# Editing a minibinder against a ClbS/DfsB family protein

The target is a four-helix bundle protein of the ClbS/DfsB family, from Actinomycetota. The sequence shown may be just one domain.

Target: MGIPSRQEALAILHEGQEALDSLVEQLSPTDLARPATIGGGDWSAKDLIGHMAFCEEIALVTIEAWLRGERPPIEETFTAGETDEQNAWNQERKQSWSLDRVRGESAATHRQLVAAIEGMTDQEWTSRRPFEGDDAHEDLGTELGDVLGAPDRPFGHAFAHLPDLEAYARSVASR

Its site is largely helical, mixing exposed hydrophobic side chains with charged ones, and is met by two helices of a 64-residue minibinder.

Starting binder: SSKEIFKFVTLLFQKVEEQGTYSPTEIIEIFFKLMAAVKKNKNGPSPEEIIEILKELVEEIDKQ

Co-folded model of the target and the binder:
């Protein structure tokens, strides 16, 4: 299976975002802010929304650096998937944000990411790494699929979190 | 400890974000560059060293 095209990547991102938004709309502001409701740890649905946006912010920084011919800043700290330290920093800095700010910033980030991918040429999407290194990711589309993905699911990061959000939404509905 | 460095960095970034000078993308770029520089310091940088690195990164972004 080759890497998804830009159109396929956009379709995957849209499907994930629509599914997340549908579940979020089922929850009141109070329920969205309730801690320790998503995934068995400390996260609220608000934290999940902010986390999804963080991964898309990383993708935007990656696109900007790559197309400038520069090493993306995440590369020296990035591991397969997201690290606990990076996720914790993002969660902590957003703790004082209102729910409305988290949702608004997340929606704006998603629109910016979609616009950035739509605005690329196919040559840019398939461009090889413009900087030295022995990274296994040889082209931008592959890199982005990993940044925005889950194991074996390029661009499918949202789908990794959907079961937890759905379980919570169902538990709230059954009260 | 790395937990103390993390909390100090988070506080610094709350202050930087309050200024409203940098876009969300610039905040993320500065953060990852700072953490890369911090990781190169094998014993963990002092708070003063972290602030110096942050000032240099912010100045670099300002030149863009």
């Amino acid at each position: 299976m080759g890497i998804p095209s830009r159109q396929e990547a956009l379709a995957i991102l849209h499907e994930g975002q629509e599914a997340l938004d549908s579940l979020v709309e089922q929850l009141s502001p109070t329920d969205l802010a309730r801690p320790a409701t998503i995934g068995g740890g400390d996260w609220s649905a608000k934290d999940l929304i902010g986390h999804m946006a963080f991964c898309e912010e990383i993708a935007l920084v990656t696109i900007e650096a790559w197309l400038r011919g520069e090493r993306p800043p995440i590369e020296e700290t990035f591991t397969a998937g997201e690290t606990d330290e990076q996720n914790a920093w993002n969660q902590e800095r957003k703790q004082s944000w209102s729910l409305d700010r988290v949702r608004g910033e997340s929606a704006a980030t998603h629109r910016q990411l979609v616009a950035a991918i739509e605005g690329m040429t196919d040559q840019e999407w398939t461009s090889r790494r413009p900087f030295e290194g022995d990274d296994a990711h040889e082209d931008l589309g592959t890199e982005l699929g990993d940044v925005l993905g889950a194991p074996d699911r390029p661009f499918g990061h949202a789908f990794a979190h959907l079961p937890d959000l759905e379980a919570y939404a169902r538990s709230v509905a059954s009260r | 400890s790395s937990k103390e460095i993390f909390k100090f960095v988070t506080l610094l970034f709350q202050k930087v974000e309050e200024q409203g000078t940098y876009s969300p993308t610039e905040i993320i770029e500065i953060f990852f560059k700072l953490m890369a520089a911090v990781k190169k310091n094998k014993n963990g940088p002092s708070p003063e060293e972290i602030i110096e690195i942050l000032k240099e990164l912010v100045e670099e972004i300002d030149k863009q």

Every structure and outcome here is computed, not measured. Each step edits the reference, the best design so far, and is compared with it. Edits carry forward only when they produce a new reference. Target residues are labelled as such, and all others belong to the binder.

1. Q14->R, E17->Q and A36->Q together are predicted to be harmful. On the first helix, R14 finds no steady partner, and Q17 trades a salt bridge with target R93 for a hydrogen bond and packing. On the second, Q36 touches target E76 as alanine did. Losing the charge pair may matter, but no edit is tested alone.

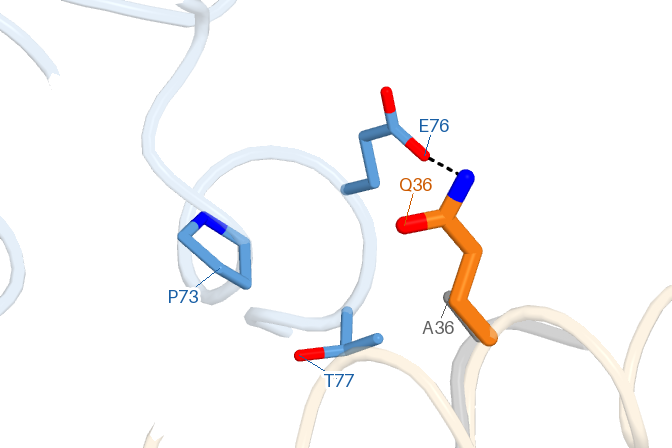
A36->Q near target P73, E76 and T77, with the old side chain gray, the new one orange and target residues blue. The close-ups each come from a single predicted structure, whose polar contacts are dashed; the discussion ignores those that don't recur across predictions.

2. S23->T is predicted to be harmless, leaving the design about level. Neither side chain at this loop position touches the target steadily, so an extra methyl group has little to offer. The reference keeps serine.

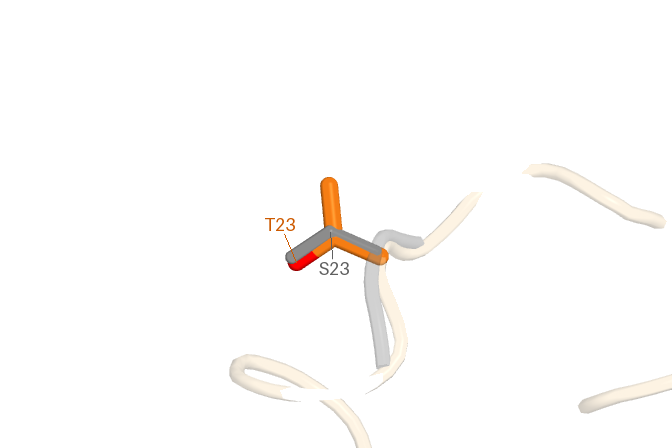
S23->T, with no target residue near enough to draw.

3. The prediction for F31->K is that it is harmful. Both residues lie against target W89 from the second helix, but a flexible, charged lysine probably covers the tryptophan less well than an aromatic ring does.

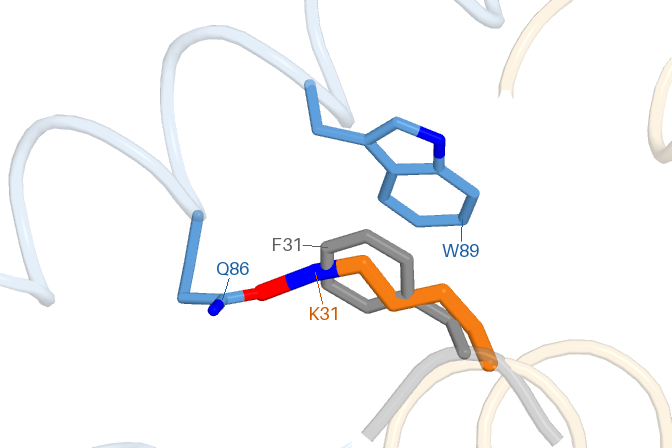
F31->K beside target Q86 and W89.

4. Pairing F6->L with T25->V is predicted to be helpful. On the first helix, L6 settles against target W89, which phenylalanine only grazed. On the second, V25 keeps threonine's contact with target V61 and adds target L60. Replacing a hydroxyl with a methyl plausibly suits that nonpolar patch, though the credit cannot be divided. Both edits enter the reference.

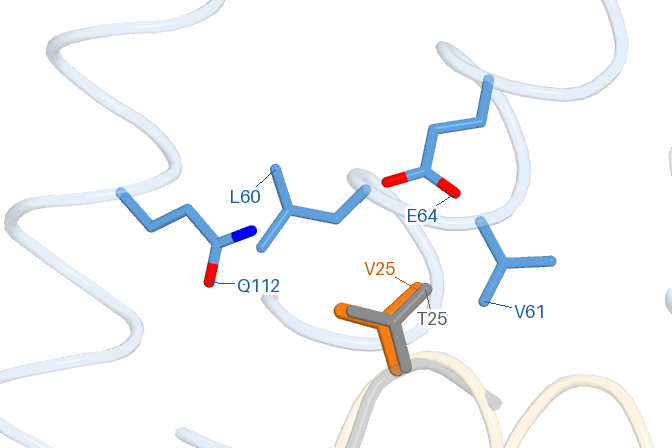
T25->V with target L60, V61, E64 and Q112.

5. E29->Q is predicted to be harmful. This second-helix residue still rests on target V61 but loses its salt bridge to target R68. Since the shape hardly changes, the bridge appears to be worth more than any repulsion from nearby target E64.

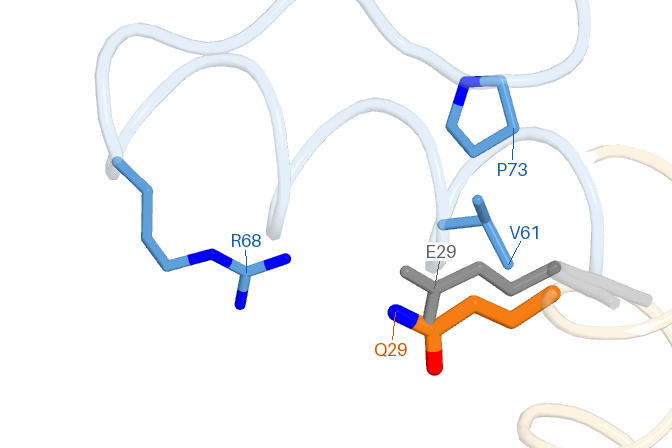
E29->Q near target V61, R68 and P73.

6. A helpful effect is predicted for A36->I. Alanine touched only target E76, while isoleucine also reaches target P73, and K39 gains a salt bridge to target E76. The larger hydrophobic side chain probably fills space beside the proline ring. This becomes the reference.

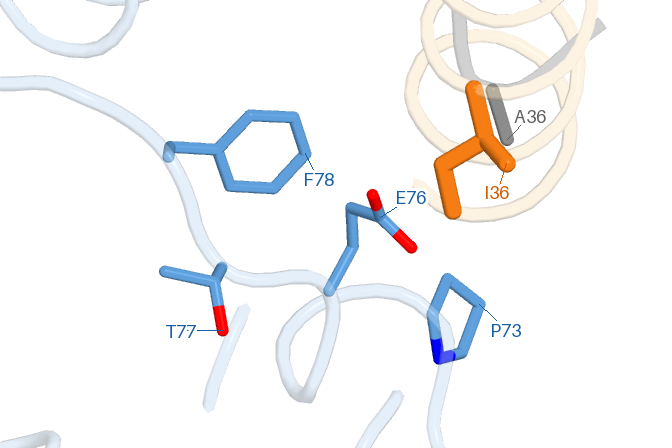
A36->I among target P73, E76, T77 and F78.

7. E29->F is predicted to be very harmful. The ring touches target V61 and P73, but the salt bridge to target R68 disappears, as does the one between K39 and target E76. Added packing apparently cannot replace the charge here.

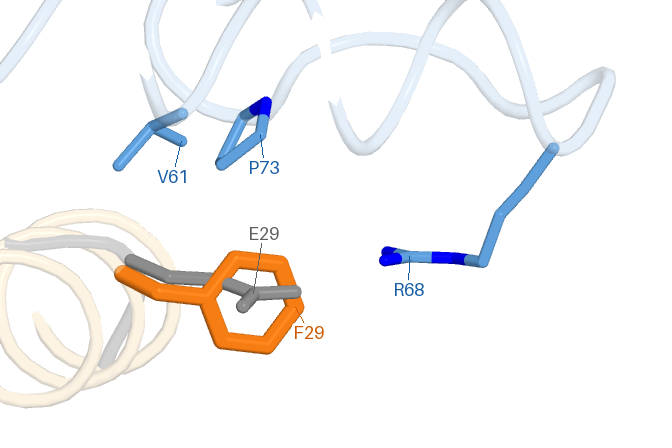
E29->F beside target V61, R68 and P73.

8. Combining F13->Y, Q14->H and K39->R is predicted to be severely harmful. In the reference, F13 rests on target W89, Q14 skims target E92 and R93, and K39 pairs with target E76 and E82 while hydrogen bonding to the backbone of target T77. The variant cannot be placed reliably on the target, so contacts cannot identify the cause.

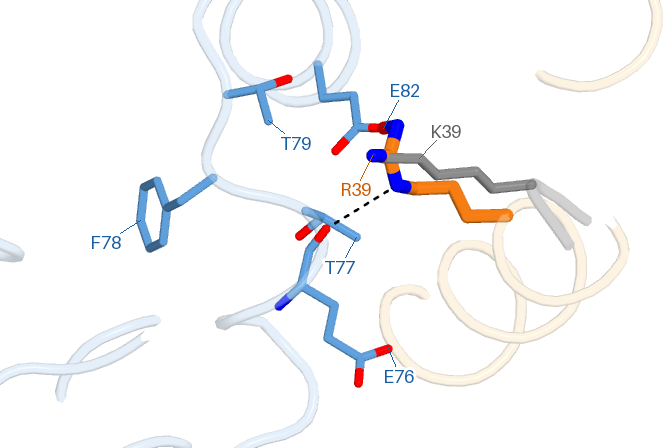
K39->R with target E76, T77, F78, T79 and E82.

9. E17->M with E29->F is predicted to be strongly harmful. These edits remove the glutamates that pair with target R93 and R68, and no dependable binding arrangement emerges. E29->F was already costly alone, so the methionine's share is unknown.

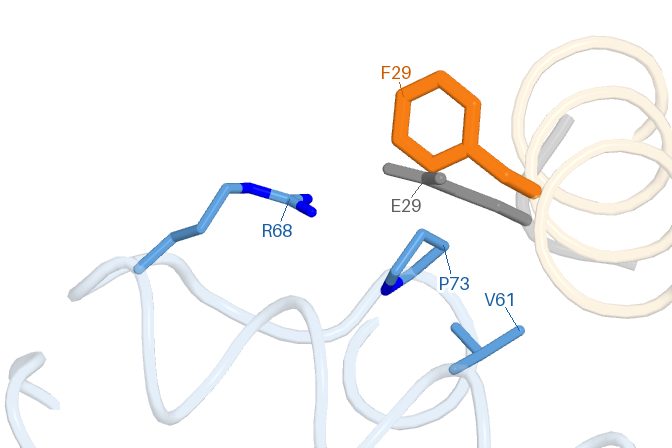
E29->F near target V61, R68 and P73.

10. F32->L is predicted to be helpful. Midway along the second helix, phenylalanine touched target F54, I58, P73, I74, F78 and Q86, of which leucine retains only P73 and Q86. Nearby, I36 gains target T77, and K39 loses its salt bridge to target E76 but hydrogen bonds to that residue's backbone. The ring may have been crowded, though the contacts do not explain the gain. The reference now carries L32.

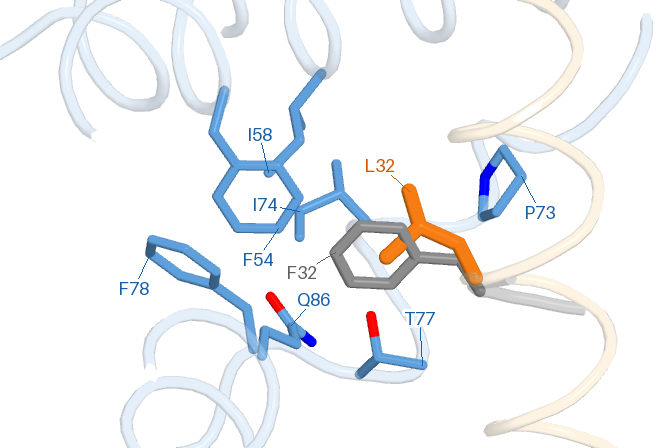
F32->L among target F54, I58, P73, I74, T77, F78 and Q86.

11. Together, E17->K and E29->L are predicted to be very harmful. The first puts a positive charge where glutamate paired with target R93, and the second removes the partner of target R68. Either could be responsible, and the modelled complex is too uncertain to show new contacts.

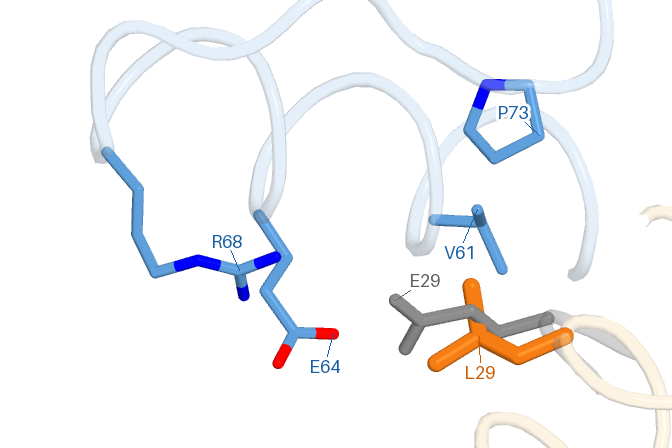
E29->L with target V61, E64, R68 and P73.

12. I28->V is predicted to be harmless, with no clear gain. This second-helix residue keeps target F54, E57, I58 and V61 but lets go of target W89. T10 and I27 now touch that tryptophan, which may compensate. Isoleucine stays in the reference.

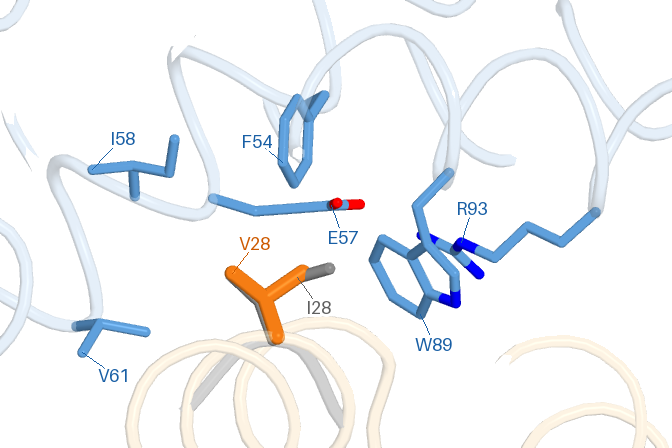
I28->V among target F54, E57, I58, V61, W89 and R93.

13. For I28->M, the predicted effect is harmful. Methionine touches the same target residues as isoleucine, so contacts alone give no reason. Since valine is tolerated, the position may prefer a compact, beta-branched side chain to a long, flexible one.

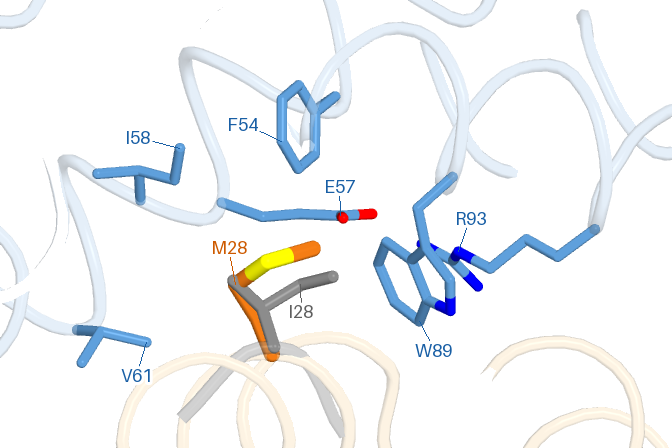
I28->M among target F54, E57, I58, V61, W89 and R93.

14. P24->E plus K40->M is predicted to be highly harmful. At the start of the second helix, proline had little contact with the target. Glutamate pairs with target R93 but also presses against negatively charged target E57. M40 loses lysine's faint contact with target E76. Repulsion or the loss of a helix-starting proline could contribute, but the edits are not separated.

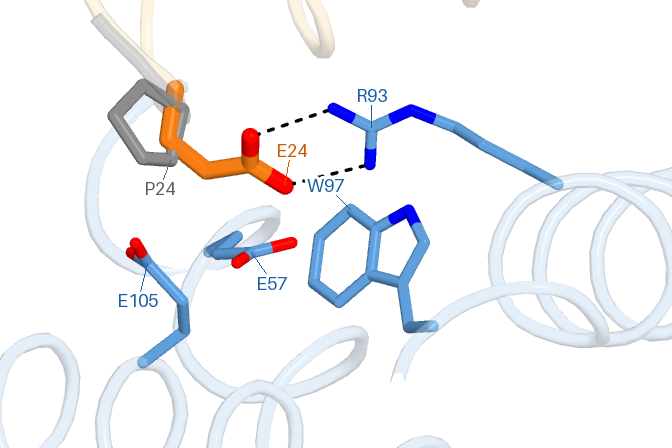
P24->E near target E57, R93, W97 and E105.

15. E29->R and Q64->N are jointly predicted to be very harmful. Arginine forms a salt bridge with target E64 but brings positive charge close to target R68. At the binder's C-terminus, N64 loses a marginal contact with that same arginine. Given the other results at position 29, the charge reversal is the likelier cause.

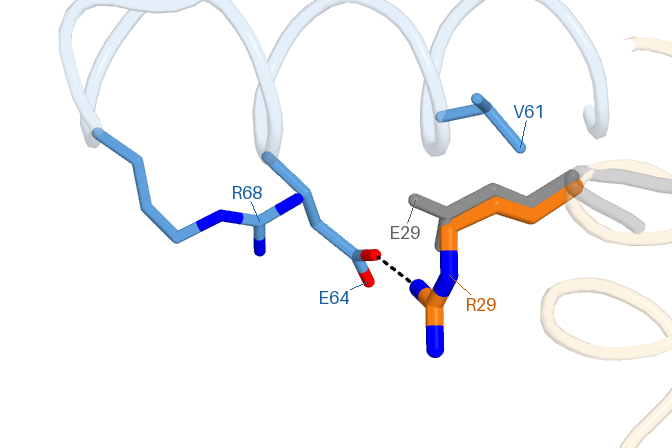
E29->R beside target V61, E64 and R68.

16. A strongly harmful result is predicted for F13->D with F31->T. Both phenylalanines lay against target W89, and without them the binder shifts. D13 instead meets target R93, W97 and R101, while T31 keeps target W89 but loses target Q86. The new polar contacts seem a poor exchange for aromatic cover of the tryptophan.

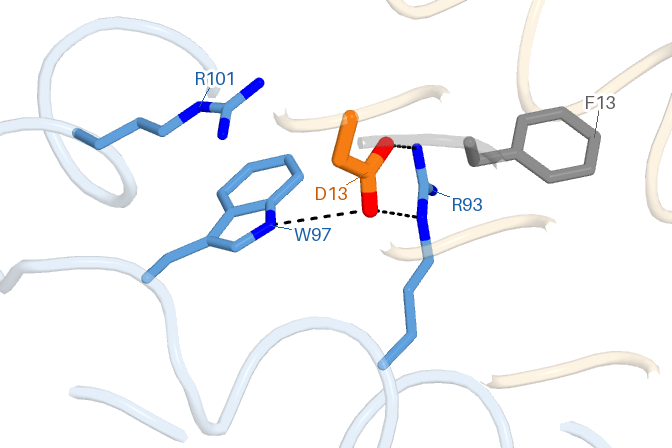
F13->D with target R93, W97 and R101, the old binder being overlaid on the new pose.

17. Q14->I, I28->V and Q64->R together are predicted to be helpful. I14 lies against target R93, which glutamine only brushed. V28 again cedes target W89 to T10 and I27, and R64 sits near target R68, a pairing of like charges. Since I28->V alone made little difference, packing by I14 is a plausible source of the gain, but it is not isolated. All three edits are kept.

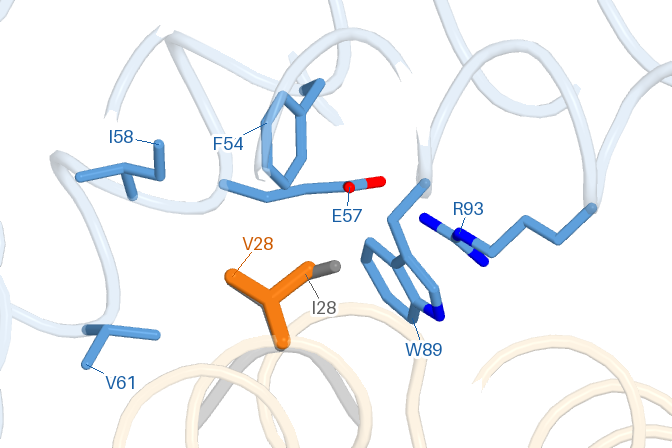
I28->V with target F54, E57, I58, V61, W89 and R93.

The design from step 17 is the best overall. It is predicted to be far better than the start, with a confidently modelled interface, and carries F6->L, Q14->I, T25->V, I28->V, F32->L, A36->I and Q64->R.

Final binder: SSKEILKFVTLLFIKVEEQGTYSPVEIVEIFLKLMIAVKKNKNGPSPEEIIEILKELVEEIDKR

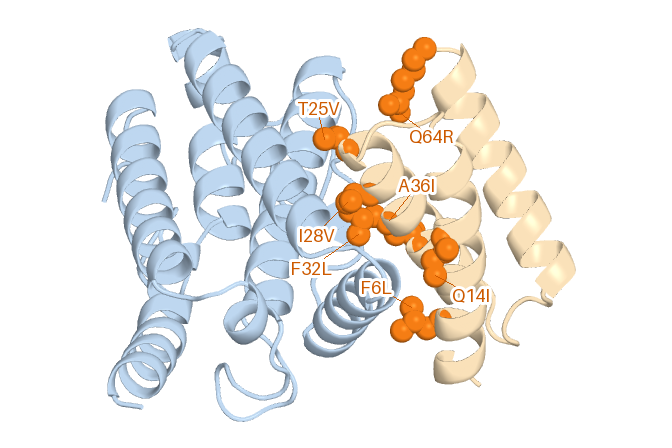
The final complex, with the target pale blue, the binder pale orange and side chains changed from the start as orange spheres.

Against this target, the predictions favor hydrophobic packing along the second helix, with specific charge pairs beside it. Target F54, I58, L60 and V61 suit compact branched residues: valine at binder position 25 and valine or isoleucine at 28. Near target P73, leucine is favored over phenylalanine at 32, and isoleucine over alanine at 36. Target W89 is covered by F13 and F31, with help from T10 and I27, though only position 31 is tested alone.

The clearest charge preference is for glutamate at 29, facing target R68. E17 paired with target R93 and K39 paired with target E82 also look worth keeping, and L6 and I14 belong to favorable combinations, but evidence for these comes only from grouped edits. The predictions argue against removing the negative charge at 29, placing methionine at 28, or exchanging the aromatics around target W89 for polar or charged residues.